Researcher: This site on the pyocin activator protein PrtN is largely greasy helix surface, bordered by loops and a few charged side chains. How does a binder cover the nonpolar part while accommodating the polar rim? We begin with a 70-residue minibinder.

Target: MSNTFAMLLAKHKATSLSLTEVREGYFPHLKTDKSLRALITKGEIKLPTFKAHPSRVAPLRVRVEDLATYLDTQAQTAA

Starting binder: SKKMSKSEKLKEASRIFKEIYKEWKKKKGISFEEFKENVEALAEAFNIFKKKLGLSTEQATEILIKLINQ

This is the structural model for those sequences.
């Protein structure tokens, strides 16, 4: 596993995070979950999401593995 | 080969986790609580779980989280 993945597991002690947890922890410049969701939907934030239940209204979640990959990719492409 | 149940995989992973901790305690002198929060130790345990128990990333992650939260 990557160091980022291990760090996130140690910090969150969970396999996935809510969209709110992701925003508050890693996108604090975005003031609403709607703003984060819009950027993900547009493909500007390349972060996979999933629903725990097959429902239109089920909240979006992010796997810690996928968040780790995103953060590592951002570190590589940062100027 | 023998198929291990989910319960048997967790029991064996717990045994392996304790074995890894014994080596870390011997080398580094850290407590079990410090071990459970040590990034390098968790990465080592995760990799050993996948290799020795033939676990997917999802399976190894779930087991590791259970062991950390005990």
């Amino acid at each position: 596993m990557s160091n980022t993945f291990a760090m996130l597991l140690a910090k969150h002690k969970a396999t996935s995070l809510s969209l709110t947890e992701v925003r508050e922890g890693y996108f604090p410049h975005l003031k609403t979950d709607k703003s984060l969701r819009a950027l993900i939907t547009k493909g500007e934030i390349k972060l996979p999401t999933f629903k725990a239940h097959p429902s239109r209204v089920a909240p979006l979640r992010v796997r810690v593995e996928d968040l780790a990959t995103y953060l590592d990719t951002q570190a590589q492409t940062a100027a | 080969s023998k198929k291990m149940s989910k319960s048997e995989k967790l029991k064996e992973a717990s045994r392996i986790f304790k074995e890894i901790y014994k080596e870390w305690k011997k080398k580094k002198g850290i407590s079990f609580e410090e071990f459970k929060e040590n990034v390098e130790a968790l990465a080592e345990a995760f990799n050993i779980f996948k290799k020795k128990l033939g676990l997917s990333t999802e399976q190894a992650t779930e087991i590791l989280i259970k062991l950390i939260n005990q």

Modeller: All structures here are generated by a model, and the effects on binding are predicted by evaluating them, not measured. The binder's third helix lies against target M1, F5, A6, M7 and A10, while its fourth meets target F5, L9, K13, A14, T15 and E65. Every swap is in the binder, and each step is compared with the current lead, initially the starting design.

Researcher: What does S14A/I65M do?

Modeller: It is predicted to be very harmful. S14, in the first helix, has no lasting target contact, whereas I65, in the fourth, rests on target L9, K13, A14 and T15. The variant cannot be placed reliably, so its contacts are unknown and neither swap can be singled out.

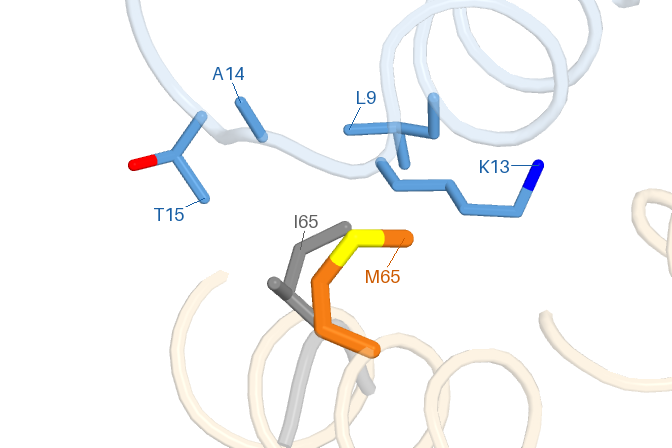
I65M beside target L9, K13, A14 and T15, with the old side chain gray, the new orange and target residues blue. Only one of the repeated predictions is pictured each time, with dashes for its possible hydrogen bonds; the text counts only contacts that most of the models share.

Researcher: And L42A/F46M/I65V?

Modeller: Predicted binding is greatly reduced. In the third helix, L42 covers target A10 and F46 covers target M1 and F5. No dependable arrangement emerges, but trimming these and I65 together plausibly removes too much nonpolar surface.

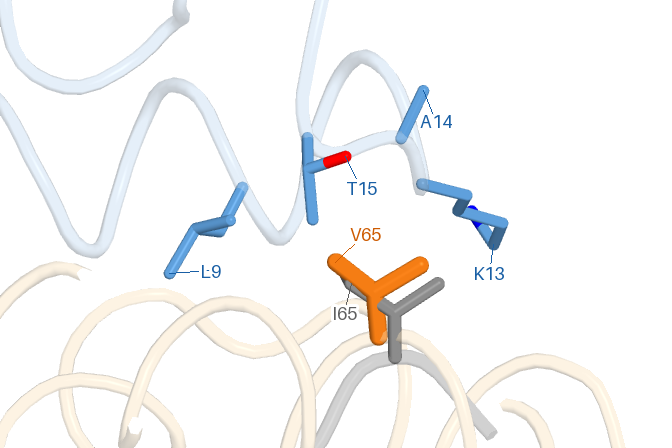
I65V with target L9, K13, A14 and T15.

Researcher: How does N47S/I65M fare?

Modeller: It is a poorer predicted binder. N47, in the third helix, hydrogen-bonds to the backbone of target M1. Serine may be too short to do so, though the complex is too uncertain to show this or to separate the swaps.

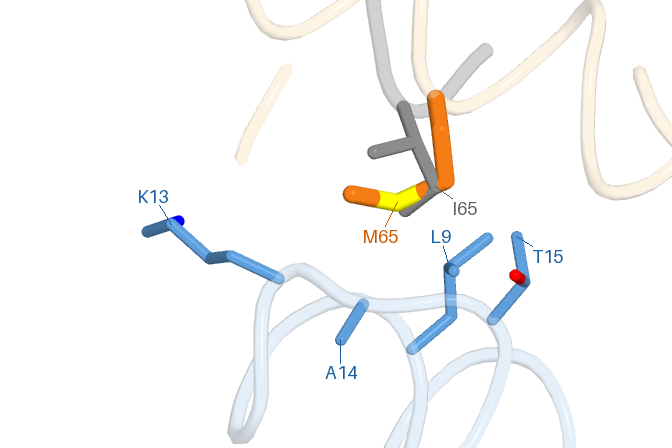
I65M against target L9, K13, A14 and T15.

Researcher: What about L42V/F46L?

Modeller: That pair is predicted to be harmful. Both side chains stay greasy but shrink, perhaps reaching less well toward target A10, M1 and F5. Their new placement is unresolved.

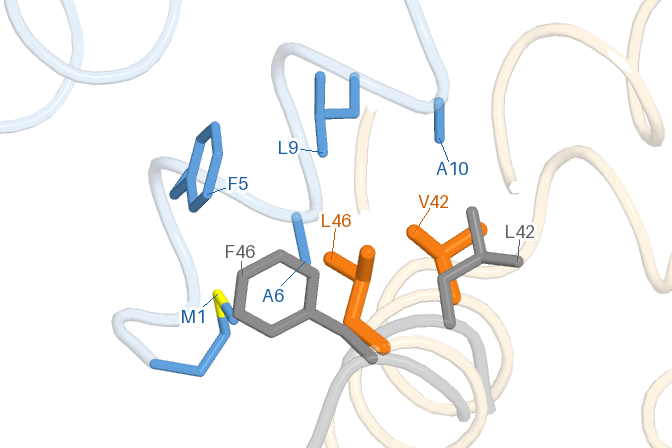
F46L and L42V with target M1, F5, A6, L9 and A10.

Researcher: Next is F46L/L64A.

Modeller: This is a much poorer predicted binder, with no trustworthy docking. The ring against target M1 and F5 is gone. L64, in the fourth helix, only grazes target L9, so any cost of shortening it might lie in the binder's own packing.

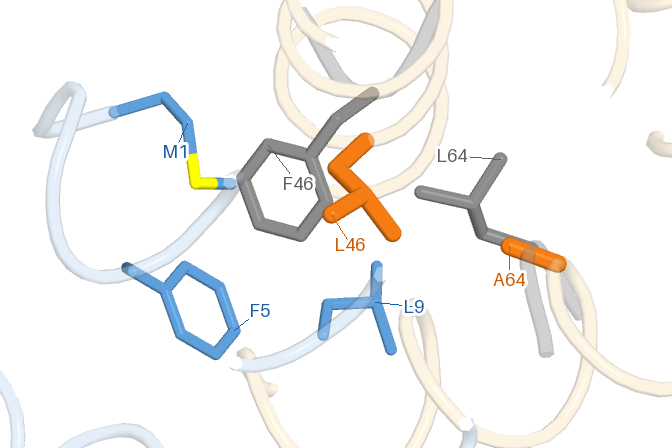
F46L and L64A near target M1, F5 and L9.

Researcher: What happens with F46H/T57S?

Modeller: Predicted binding is reduced. T57, in the fourth helix, sits against target F5 and E65. Serine drops its methyl group while histidine makes the ring at 46 more polar, but the modelled fit is too doubtful to explain the loss.

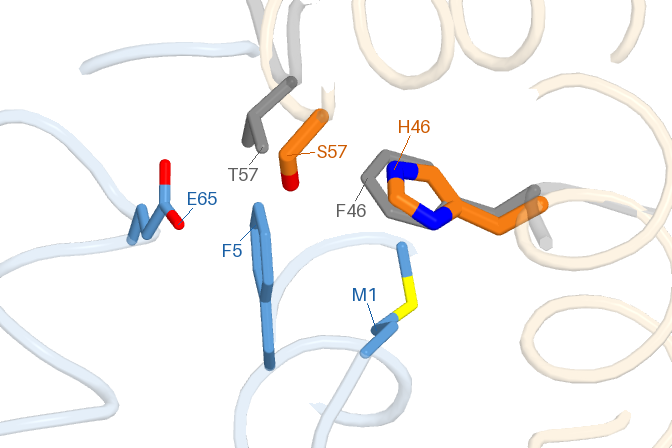
F46H and T57S beside target M1, F5 and E65.

Researcher: And A43V/N47L?

Modeller: The prediction is that it is strongly harmful. A43, in the third helix, touches target M1, where valine might crowd, and a leucine side chain cannot replace N47's hydrogen bond. Both ideas are inferences, since no clear binding geometry appears.

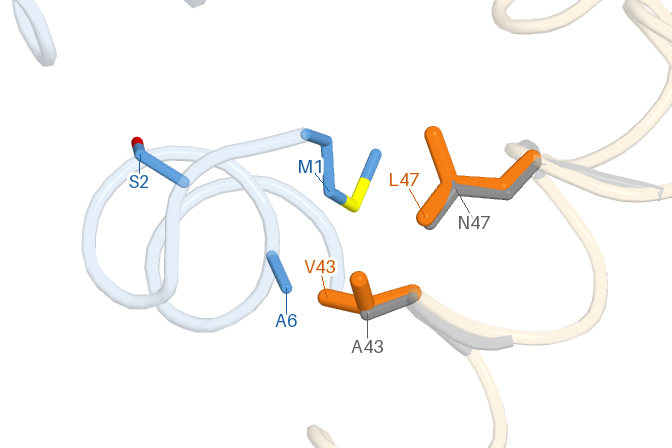
A43V and N47L, overlaid on the earlier design's pose, with target M1, S2 and A6.

Researcher: Where does T57R/I65G come out?

Modeller: Predicted binding is sharply reduced, and the binder's position is uncertain. Arginine could in principle pair with target E65, but it is far bulkier than threonine. Glycine removes the side chain covering target L9 through T15 and tends to loosen helices.

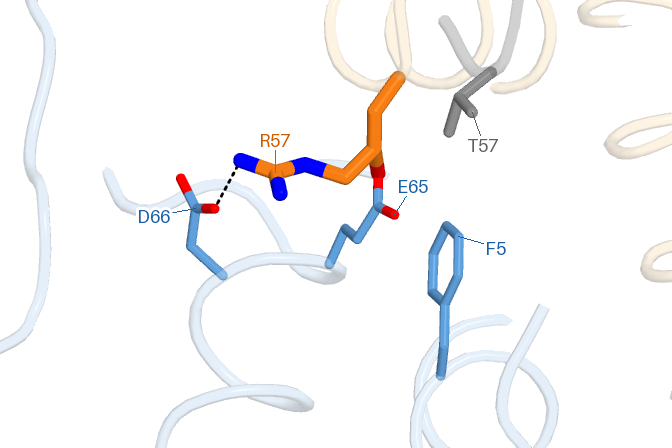
T57R near target F5, E65 and D66.

Researcher: What of A43L/I65T?

Modeller: It makes a poorer predicted binder. Leucine adds bulk by target M1, and threonine puts a smaller, more polar group by target L9. Either could matter, and there is no credible structure to decide between them.

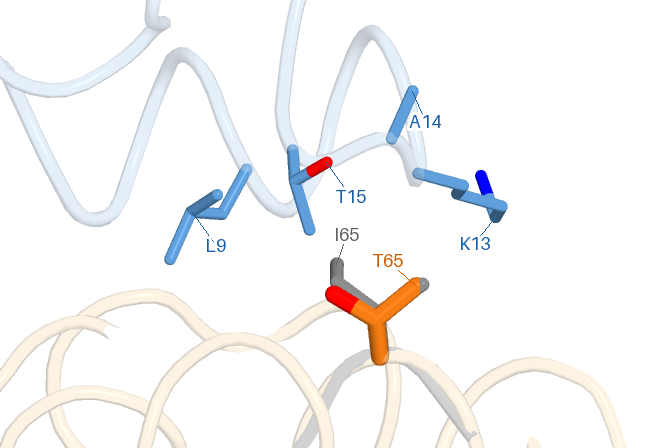
I65T, overlaid on the earlier design's pose, with target L9, K13, A14 and T15.

Researcher: How about E58Q/T61A?

Modeller: Predicted binding is greatly improved, and this becomes the current lead. Both positions are in the fourth helix. E58 has no consistent contact, while Q58 brushes target T15 and R63. T61 presses on target F5, L9 and T15, while A61 keeps only L9. Alanine suits helices and may let this one sit closer, but the charge removed at 58 could also contribute.

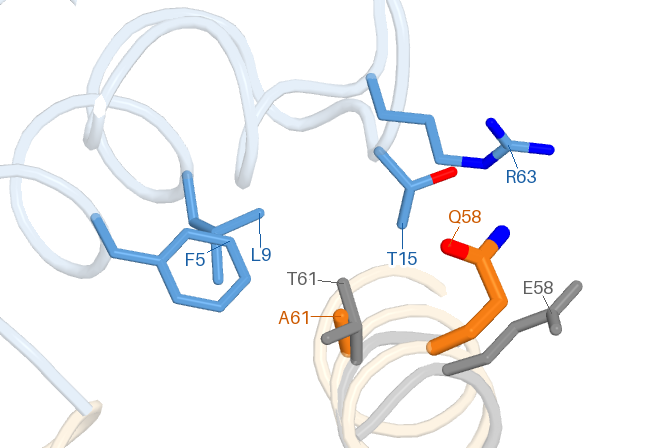
T61A and E58Q with target F5, L9, T15 and R63.

Researcher: On that background, what does L42R/E62A do?

Modeller: It is predicted to be very harmful, leaving no convincing complex. Arginine brings a positive charge to the nonpolar contact with target A10, near the target's K11 and K13, which may repel it. E62, in the fourth helix, has only a light touch on target T15 to lose.

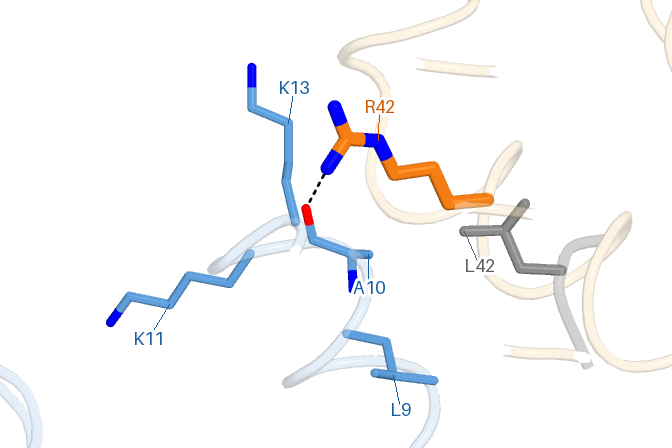
L42R among target L9, A10, K11 and K13.

Researcher: And E37S/T57S/I65M?

Modeller: This is a better predicted binder, so all three swaps carry forward. In the second helix, E37 skims target A10, and S37 skims both A10 and K13. S57 gives up threonine's packing on target F5 and only just reaches E65. M65 covers the same target patch as isoleucine. These contacts do not explain the gain. T57S and I65M both appear in earlier losses, so the accompanying swaps or the background evidently matter.

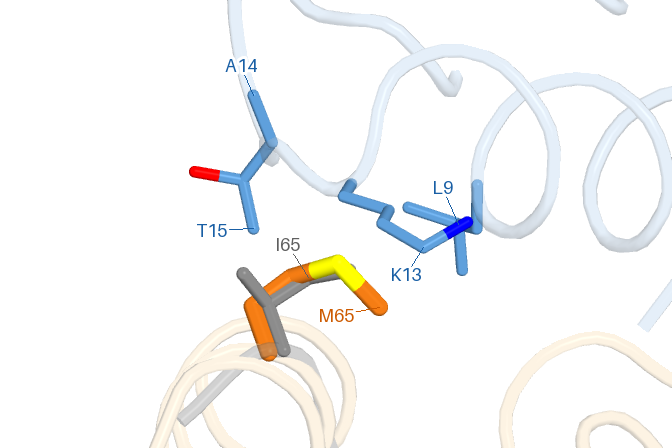
I65M next to target L9, K13, A14 and T15.

Researcher: What follows from F46L/A61I?

Modeller: Predicted binding is heavily reduced. In the current lead, A61 lightly touches target F5, L9 and T15, and branched isoleucine may not fit there. The variant has no settled orientation, and losing the ring at 46 could also be responsible.

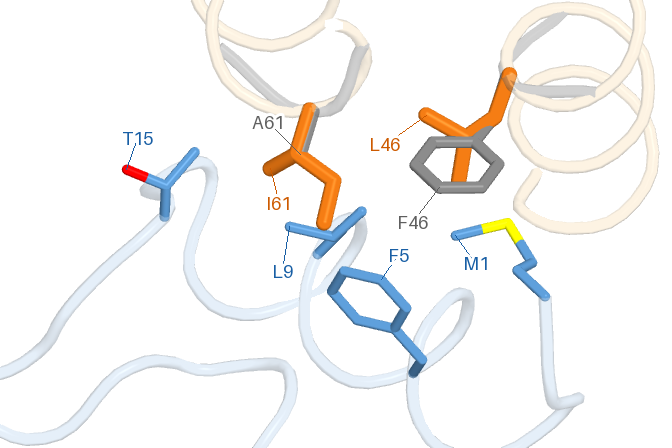
A61I and F46L, overlaid on the earlier design's pose, with target M1, F5, L9 and T15.

Researcher: And F46L/A61F?

Modeller: It is a far poorer predicted binder, also without a reliable placement. A large ring might wedge the fourth helix away from target L9 and T15. That fits limited room at 61, but F46L again clouds the comparison.

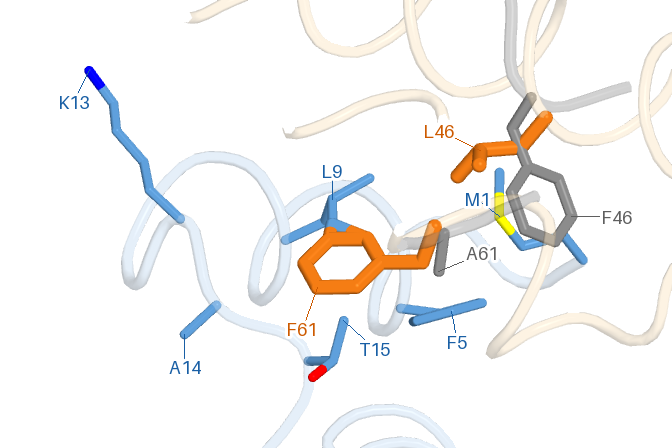
A61F and F46L with target M1, F5, L9, K13, A14 and T15.

Researcher: What is the outcome of L42F/A43G/E62Q?

Modeller: It is predicted to be severely harmful. Phenylalanine may be too large over target A10, glycine removes the methyl touching target M1, and glutamine neutralizes a side chain now resting on target T15. The resulting interface is too ill-defined to apportion the loss.

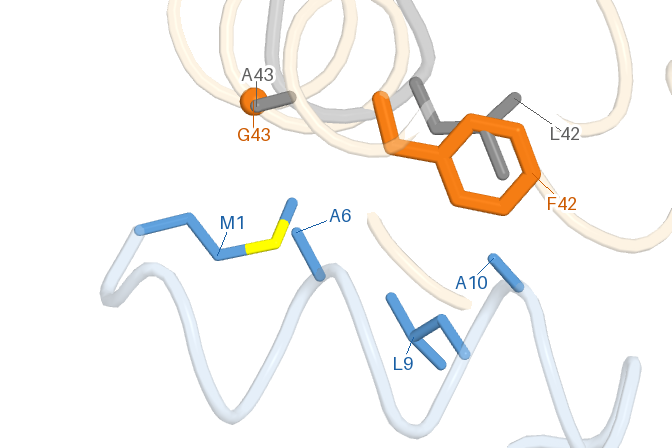
L42F and A43G near target M1, A6, L9 and A10.

Researcher: How does L42I/F46H do?

Modeller: It is predicted to be helpful and becomes the current lead. Where leucine meets only target A10, isoleucine reaches A6, L9 and A10. H46 keeps target M1 but loses F5. The broader coverage at 42 is a plausible source of the gain, although the swaps are not separated.

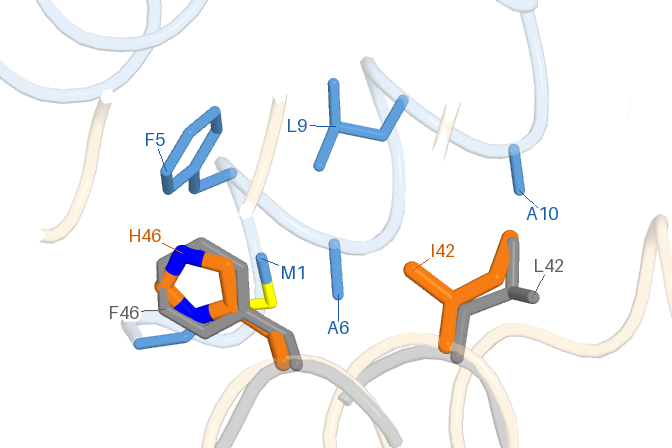
L42I and F46H with target M1, F5, A6, L9 and A10.

Researcher: What about S56N/E62D?

Modeller: Predicted binding is essentially unchanged, so neither swap is kept. Loop position 56 makes no regular contact in either form. D62 retains the packing on target T15 and adds a hydrogen bond to it, which may merely replace one with water.

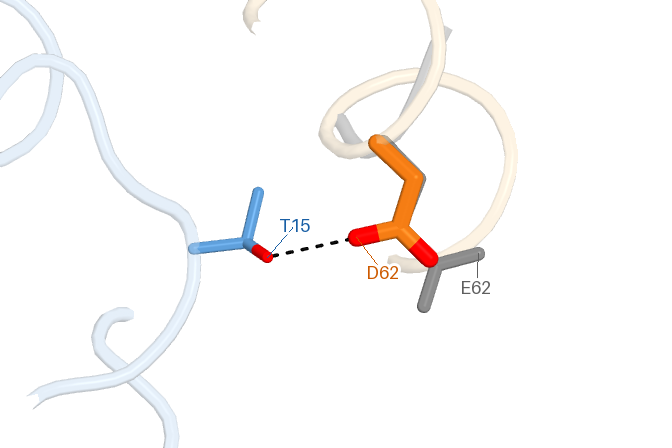
E62D beside target T15.

Researcher: And K3N/I63L?

Modeller: The pair is predicted to be harmless but brings no clear gain, and the current lead stands. Neither position 3, in a loop, nor 63, in the fourth helix, steadily engages the target before or after.

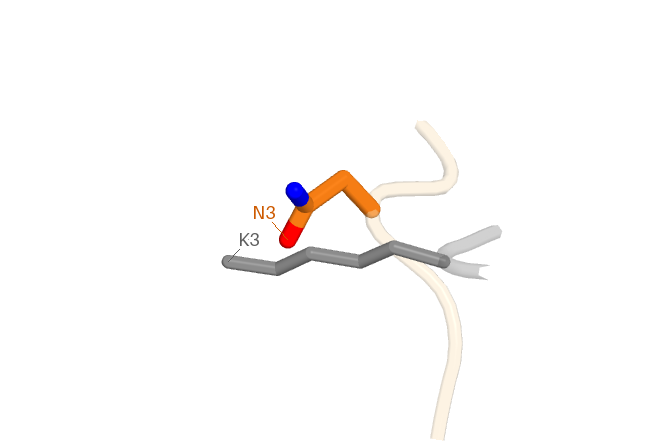
K3N, with no target residue close enough to draw.

Researcher: Which design is best overall?

Modeller: The one carrying E37S/L42I/F46H/T57S/E58Q/T61A/I65M. It is a far better predicted binder than the start, and its interface is modelled with confidence.

Final binder: SKKMSKSEKLKEASRIFKEIYKEWKKKKGISFEEFKSNVEAIAEAHNIFKKKLGLSSQQAAEILMKLINQ

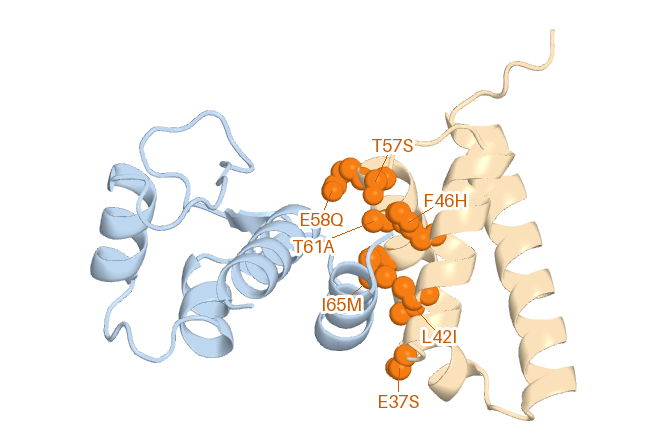
The final complex, with the target pale blue, the binder pale orange and side chains that differ from the start as orange spheres.

Researcher: So what does this target want from a binder?

Modeller: The predictions favor medium-sized nonpolar side chains across the middle. Binder V39 covers target A6 and M7, I42 covers A6, L9 and A10, M65 spans L9, K13, A14 and T15, and I68 lies against K13. Around these they favor polar groups. In the final model, binder S37 hydrogen-bonds to target K13, N69 to that residue's backbone, and S57 to target E65, while binder E62 rests on target T15. Position 46 appears to suit a ring against target M1, and 61 a small side chain such as alanine.

The predictions argue against bulk at 61, leucine at 46, a small, charged or aromatic residue at 42, and a shortened side chain at 65. Variants replacing binder A43 or N47 also fare worse. Every step combines swaps, so these preferences are inferences, and a swap that accompanies a loss in one design can belong to a gain in another.